Engineer: The target is the BnaCnng75790D protein: MTELGEKSRDISRWSLRGMTALVTGGSKGLGSAVVEELAMLGARVHTCARDETQLQECLLEWQAKGFQVTTSVCDVSSRVQREKLMETVSTLFQGKLNILVSLCTRKDH

The starting nanobody, numbered sequentially, is: QVQLQESGGGLVQPGGSLRLSCAASGFTFSKYGMSWVRQAPGEGREWVSAINPGGSKTYYADSVKGRFTIARDNVKNTLYLLMDSLKSDDTAVYYCARLDPDKWPGVDAYIWGQGTQVTVSS

Modelled complex:
Amino acid sequence: MTELGEKSRDISRWSLRGMTALVTGGSKGLGSAVVEELAMLGARVHTCARDETQLQECLLEWQAKGFQVTTSVCDVSSRVQREKLMETVSTLFQGKLNILVSLCTRKDH
Amino acid sequence: QVQLQESGGGLVQPGGSLRLSCAASGFTFSKYGMSWVRQAPGEGREWVSAINPGGSKTYYADSVKGRFTIARDNVKNTLYLLMDSLKSDDTAVYYCARLDPDKWPGVDAYIWGQGTQVTVSS
Repeated sequence: MTELGEKSRDISRWSLRGMTALVTGGSKGLGSAVVEELAMLGARVHTCARDETQLQECLLEWQAKGFQVTTSVCDVSSRVQREKLMETVSTLFQGKLNILVSLCTRKDH
Repeated sequence: QVQLQESGGGLVQPGGSLRLSCAASGFTFSKYGMSWVRQAPGEGREWVSAINPGGSKTYYADSVKGRFTIARDNVKNTLYLLMDSLKSDDTAVYYCARLDPDKWPGVDAYIWGQGTQVTVSS
């Protein structure tokens, strides 16, 4: 336990600084929690969702917390919109994406 | 052309109040979130406050909560920062900034005005 706790702190102290991340579906729920965790660890995070209003509200809150986060509107079920998303991500991260979290799974109903 | 012009700065004693204004033109003001950013002498720029496009949600840095109020008038295309209970630590150039969701927060990632000087001194 002590060794694991110290390694966790050491990783957290040094960990995602300089890293880049894309989180799909980050405007609420688990997705927004993932965005915040990655940003707190020092990553630059881009996220997307379908609801522009919800994204804008998240962005204002994240910027108020000092997080390095950008957003775009994207329906990841659309190939055209996914392609545009990846162009945006490539520009923002200068071609280097380190972490990808895909959270746009629809509810199973 | 996007233009943001701040005004309303000045010299004030601690405990005093000021109202900053930012006139916006060259874009659809009501479509964008807006923020205030400040830069103290010898320091980097510090985010102060933000407001959503409709004006119904406001956000503040901990250092100004309870003392500053952000507001907007989407008819006059004007952003405001009402500053009360001013402290010497609030001395800075204050910038009005437009929030662009696909740009990184920071100097190069924001479109902002030329700034207005606020000086709080005894």

Analyst: Every structure here, and every gain, loss or neutral effect, is computed rather than measured.

Engineer: The first mutant changes the binder's lysine 31 to asparagine in CDR1 and lysine 103 to leucine in CDR3. The lysines graze target Gln56 and Thr70, respectively. What happens?

Analyst: It is a poorer predicted binder. No reliable pose emerges, and such light contacts don't explain the loss.

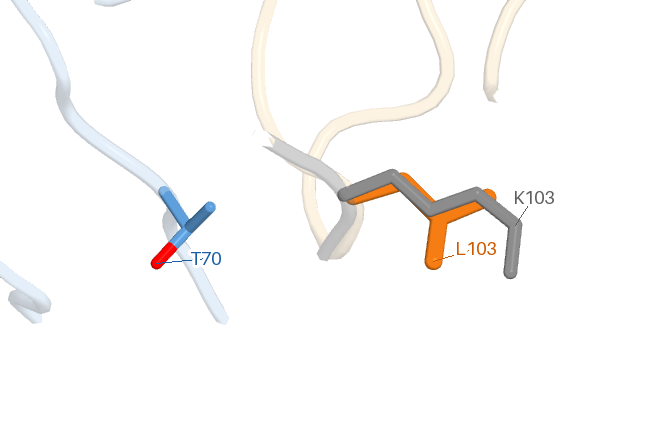
Lysine 103 to leucine beside target Thr70, with the old side chain gray, the new one orange and target residues blue. Throughout, dashed lines are the polar contacts of just the one model drawn; some don't hold up in repeat predictions, and the text doesn't count them.

Engineer: What about aspartate 102 to asparagine? This CDR3 aspartate brushes target Thr70, Thr71 and Leu92.

Analyst: That is predicted to weaken binding. The mutant's placement is uncertain, so the cause is unclear.

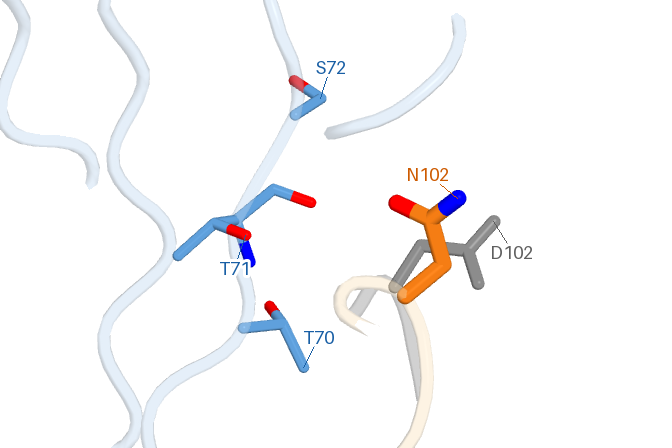
Aspartate 102 to asparagine near target Thr70, Thr71 and Ser72.

Engineer: In CDR2, Lys57 lies against target Glu57 and forms a salt bridge with it. How does lysine 57 to arginine fare?

Analyst: Predicted binding is about the same, so lysine stays. Arginine keeps both interactions, suggesting that either positive side chain serves.

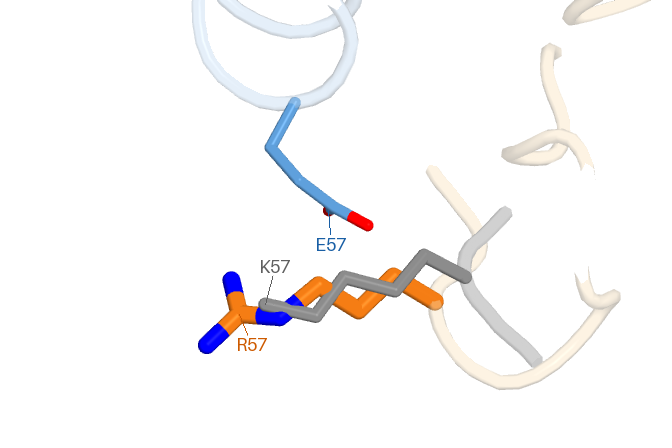
Lysine 57 to arginine beside target Glu57.

Engineer: Take tyrosine 59 to tryptophan in CDR2 with leucine 99 to aspartate in CDR3. Both old residues contact target Leu60, and the tyrosine also meets Glu61 and Ala64.

Analyst: The modelled interface deteriorates sharply, leaving no dependable pose. Extra bulk against this helix or a charge beside the target's leucine could be responsible.

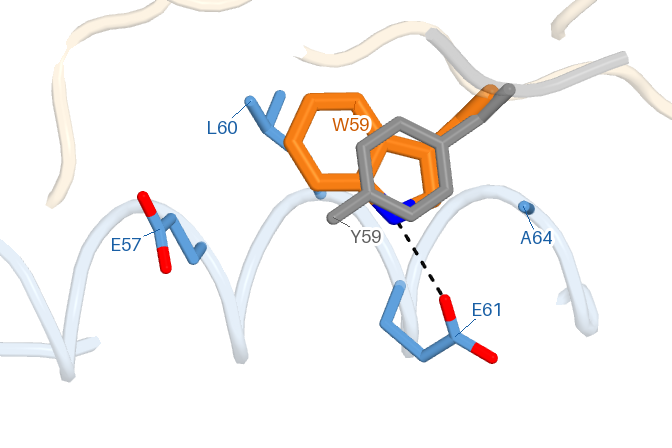
Tyrosine 59 to tryptophan near target Glu57, Leu60, Glu61 and Ala64.

Engineer: And proline 101 to glycine with tryptophan 104 to tyrosine, in CDR3? The proline shares a backbone hydrogen bond with target Thr71. The tryptophan nestles among target Arg44, Val45, Gln68, Val69, Thr70, Leu92 and Phe93, hydrogen bonding to Leu92's backbone.

Analyst: Predicted binding holds roughly level, and the parent sequence stays. Gly101 keeps the backbone bond, while Tyr104 contacts target Gln68 and Thr70 and hydrogen bonds to Arg44. New backbone bonds from binder Leu99 to target Gln56 and binder Asp102 to target Thr71 may offset the smaller ring.

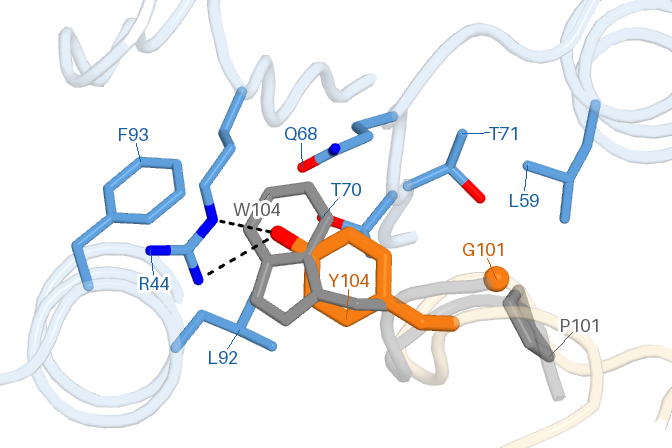
Tryptophan 104 to tyrosine and proline 101 to glycine near target Arg44, Gln68, Thr70 and Thr71.

Engineer: What of tyrosine 59 to asparagine with lysine 103 to histidine? The tyrosine covers target Leu60, Glu61 and Ala64, while the lysine skims Thr70.

Analyst: This is a much poorer predicted binder, with no trustworthy pose. Lost nonpolar contact with the helix may matter, though neither mutation is isolated.

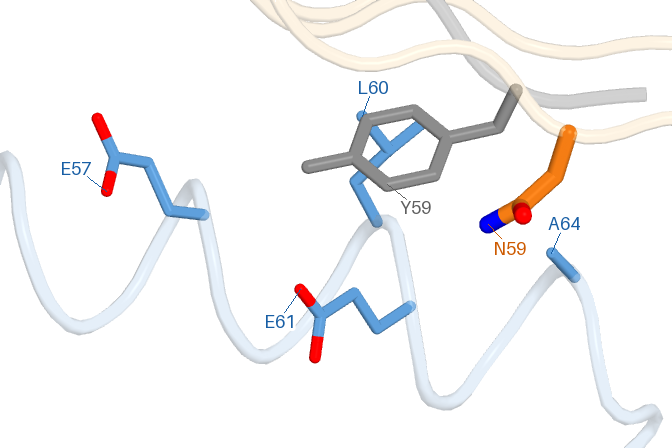
Tyrosine 59 to asparagine near target Leu60, Glu61 and Ala64.

Engineer: How about aspartate 102 to threonine, where the aspartate lightly meets target Thr70, Thr71 and Leu92?

Analyst: The modelled interface improves, and this becomes the parent sequence. Threonine keeps those light contacts and grazes target Ser72, while binder Leu99 loses its contact with target Leu60. Since asparagine also removes the charge, threonine's branched shape may be what suits this spot beside a target strand.

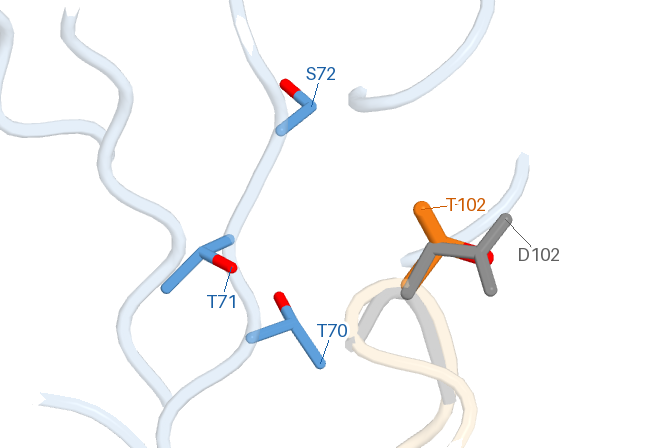
Aspartate 102 to threonine near target Thr70, Thr71 and Ser72.

Engineer: Consider proline 53 to serine with tyrosine 59 to threonine, both in CDR2. The proline rests on target Gln56, the tyrosine on Leu60, Glu61 and Ala64.

Analyst: The pair is predicted to weaken binding greatly. Without a reliable pose, neither mutation can be singled out.

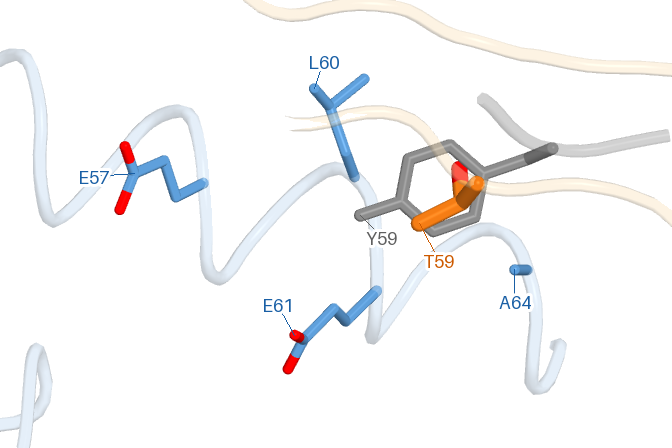
Tyrosine 59 to threonine near target Leu60, Glu61 and Ala64.

Engineer: What about proline 101 to asparagine with tryptophan 104 to glutamate? The proline's backbone bonds to target Thr71, and the tryptophan covers the patch around Val45, Leu92 and Phe93.

Analyst: The modelled interface deteriorates. Asn101 hydrogen bonds to target Thr71, but Glu104 only grazes Thr91. Binder Tyr32 gains contact with target Glu52 and Gln56, and binder Trp47 with Gln63, apparently too little to make up for vacating that partly hydrophobic patch.

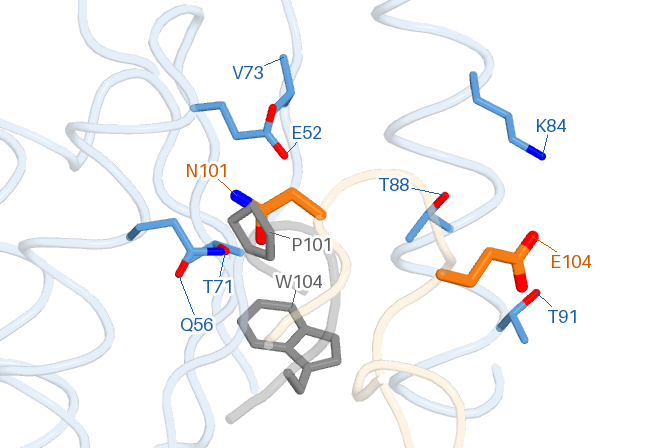
Tryptophan 104 to glutamate and proline 101 to asparagine near target Thr71 and Thr91, with the old binder laid onto the new pose.

Engineer: And glycine 33 to isoleucine in CDR1, with tyrosine 59 to threonine? The glycine's backbone hydrogen bonds to target Gln56, and the tyrosine lies across Leu60, Glu61 and Ala64.

Analyst: That is a far better predicted binder, and both mutations carry forward. Ile33 presses against target Gln56, Leu59 and Leu60, while Thr59 retains Leu60 and Ala64. Binder Lys31 gains a backbone bond to target Gln56, and framework Trp47 contacts and hydrogen bonds to target Gln63. Isoleucine plausibly fills a hydrophobic gap, although it never appears as a lone mutation.

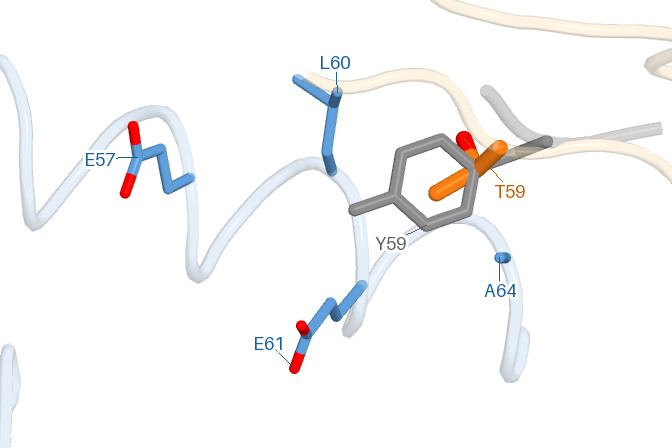
Tyrosine 59 to threonine beside target Glu57, Leu60, Glu61 and Ala64.

Engineer: Take isoleucine 51 to glycine with proline 53 to serine. In CDR2, the isoleucine just reaches target Leu60 and the proline sits against Gln56.

Analyst: Together they are predicted to strengthen binding, and both join the parent sequence. Gly51 still skims target Leu60, and Ser53 hydrogen bonds to Gln56 through both backbone and side chain. Those bonds may outweigh binder Ile33 losing target Leu59 and Trp47 losing Gln63. Given the earlier pairing of Ser53 and Thr59, their effects seem to depend on neighbouring residues.

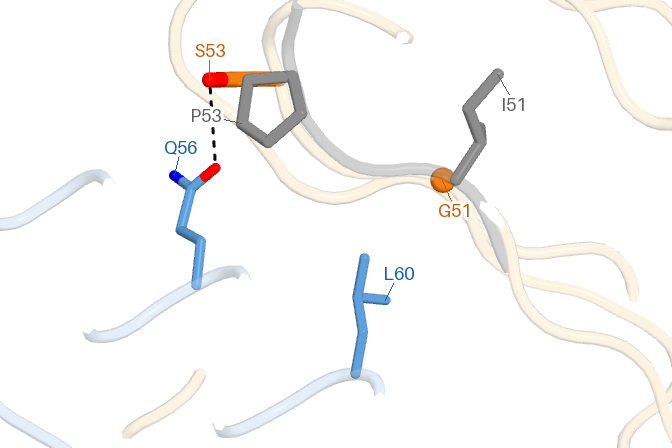
Proline 53 to serine and isoleucine 51 to glycine near target Gln56 and Leu60.

Engineer: What of serine 56 to aspartate with lysine 57 to glutamate, in CDR2? The serine brushes target Glu57. The lysine now lies along Glu57, Leu60 and Glu61, forming a salt bridge with Glu61.

Analyst: The modelled interface deteriorates severely, with no credible pose. The target's acidic helix probably repels the added negative charges.

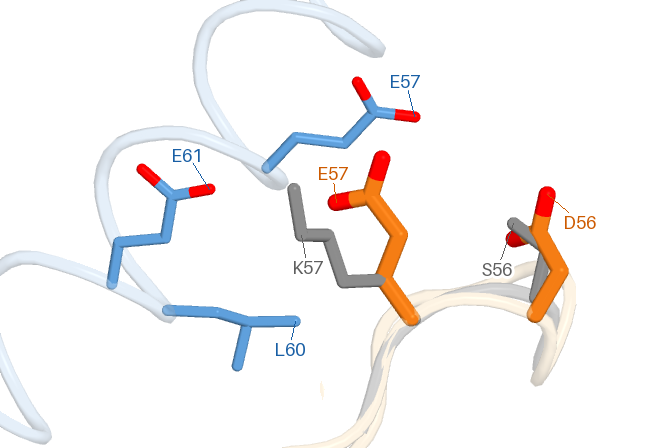
Lysine 57 to glutamate and serine 56 to aspartate near target Glu57, Leu60 and Glu61, with the mutant laid onto the parent's pose.

Engineer: How about proline 105 to leucine with tyrosine 110 to tryptophan, in CDR3? The proline contacts target Gln68, and the tyrosine grazes Gln63.

Analyst: The result is a much poorer predicted binder. Leu105 meets target Gln63 instead, Trp110 has no lasting contact, and binder Trp104 loses its bond to target Leu92. The larger residues may distort the loop.

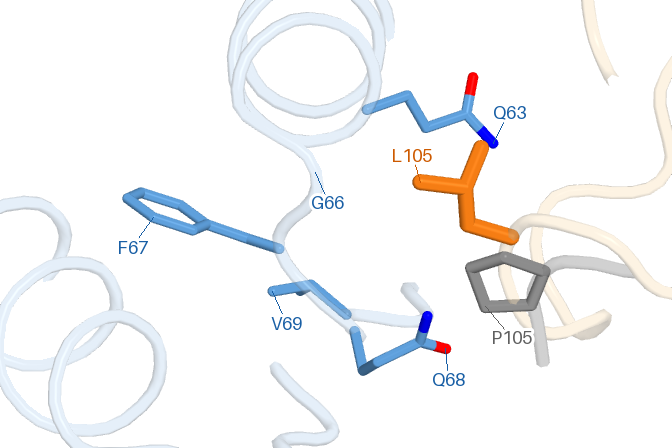
Proline 105 to leucine near target Gln63, Phe67 and Gln68.

Engineer: What does lysine 57 to arginine do in this parent sequence, where the lysine contacts target Glu57 and Leu60 and pairs with Glu61?

Analyst: Predicted binding is essentially unchanged, so lysine remains. Arginine bridges to both target glutamates but gives up close contact with Leu60 and Glu61, perhaps an even trade.

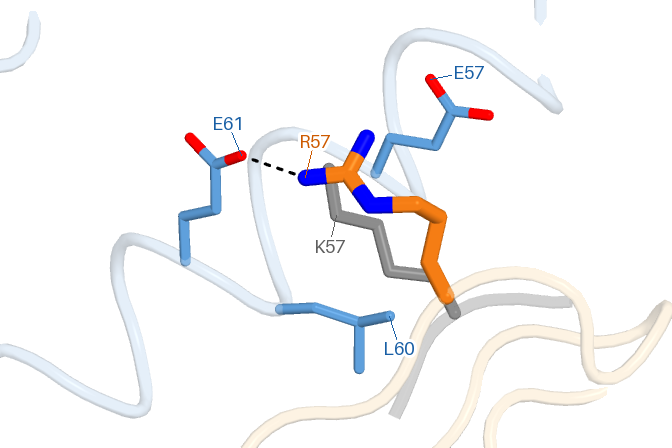
Lysine 57 to arginine near target Glu57, Leu60 and Glu61.

Engineer: And serine 35 to glycine with tyrosine 110 to leucine? The CDR1 serine has no consistent target contact, and the tyrosine only brushes target Gln63.

Analyst: They are predicted to weaken binding substantially. Neither new residue engages the target steadily, while binder Ile33 loses target Leu60 and Trp47 loses Ala64. One or both old residues may support the binding face indirectly.

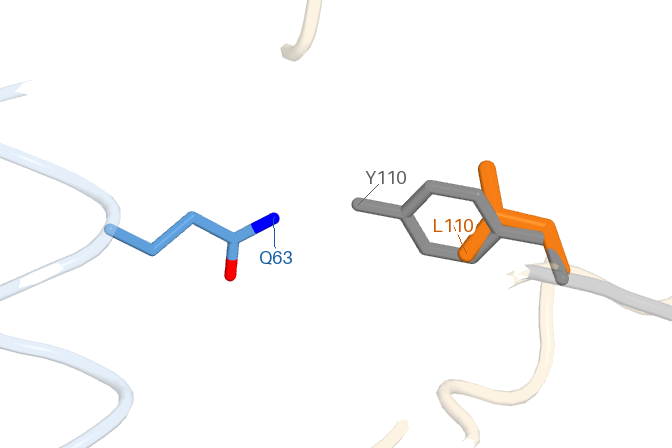
Tyrosine 110 to leucine near target Gln63.

Engineer: Consider asparagine 52 to arginine. This CDR2 asparagine lightly touches target Gln56, Glu57 and Leu60.

Analyst: It makes a poorer predicted binder. Arginine lies against all three and target Thr53, with a salt bridge to Glu57, so the contacts don't explain the decline.

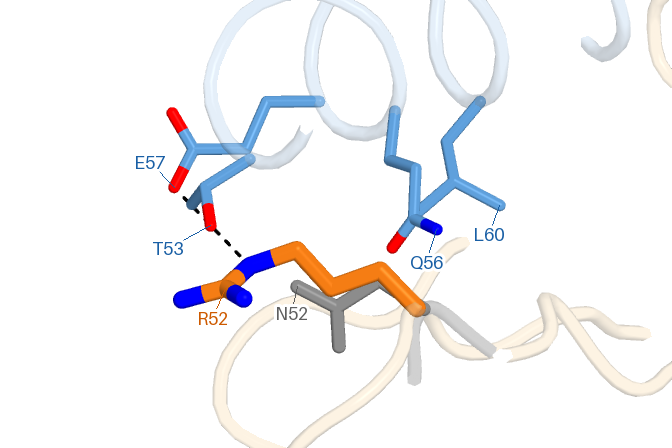
Asparagine 52 to arginine near target Thr53, Gln56, Glu57 and Leu60.

Engineer: What about serine 56 to histidine with tryptophan 104 to valine? The serine skims target Glu57, while the tryptophan spans its broad patch and bonds to target Leu92.

Analyst: The modelled interface deteriorates. His56 hydrogen bonds to target Glu57, but Val104 scarcely reaches Arg44, Thr70 and Leu92. Valine is probably too small for the patch.

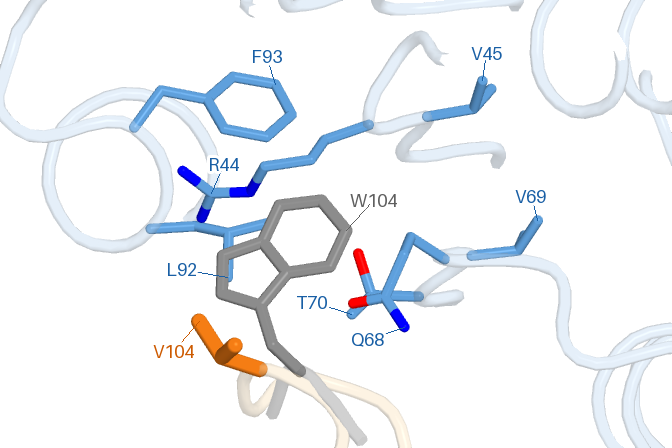
Tryptophan 104 to valine near target Arg44, Val45, Thr70, Leu92 and Phe93.

Engineer: Which sequence comes out best overall?

Analyst: It combines glycine 33 to isoleucine, isoleucine 51 to glycine, proline 53 to serine, tyrosine 59 to threonine and aspartate 102 to threonine. Its interface is confidently modelled, and it is a far better predicted binder than the start: QVQLQESGGGLVQPGGSLRLSCAASGFTFSKYIMSWVRQAPGEGREWVSAGNSGGSKTTYADSVKGRFTIARDNVKNTLYLLMDSLKSDDTAVYYCARLDPTKWPGVDAYIWGQGTQVTVSS

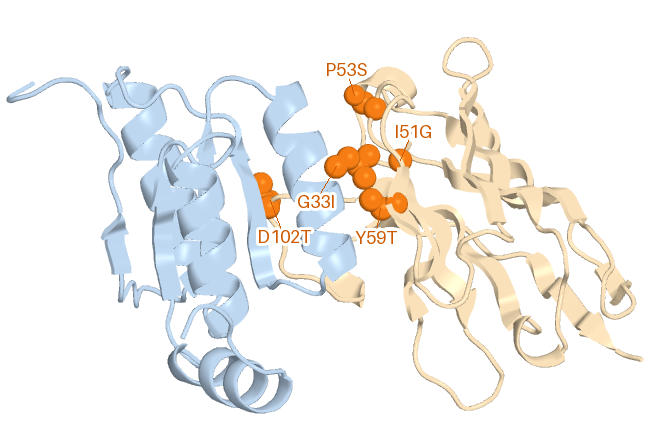
The final complex, with the target pale blue, the binder pale orange and side chains that differ from the start as orange spheres.

Engineer: What does this target want from a binder?

Analyst: Along the target helix from Gln56 to Ala64, the predictions favor a combination of hydrophobic Ile33, hydrogen-bonding Ser53 alongside Gly51, compact Thr59 and framework Trp47. Binder position 57 suits lysine or arginine, facing the target's glutamates.

In CDR3, they favor a backbone bond from position 101 to target Thr71, threonine at 102 and a large aromatic at 104, where tryptophan reaches target Leu92 and Phe93.

They disfavor arginine at binder position 52 and asparagine at 102. Paired mutations also argue against acidic residues facing the helix, valine or glutamate at 104, and disturbing binder Ser35, Pro105 or Tyr110, which may hold the contacting loops in shape.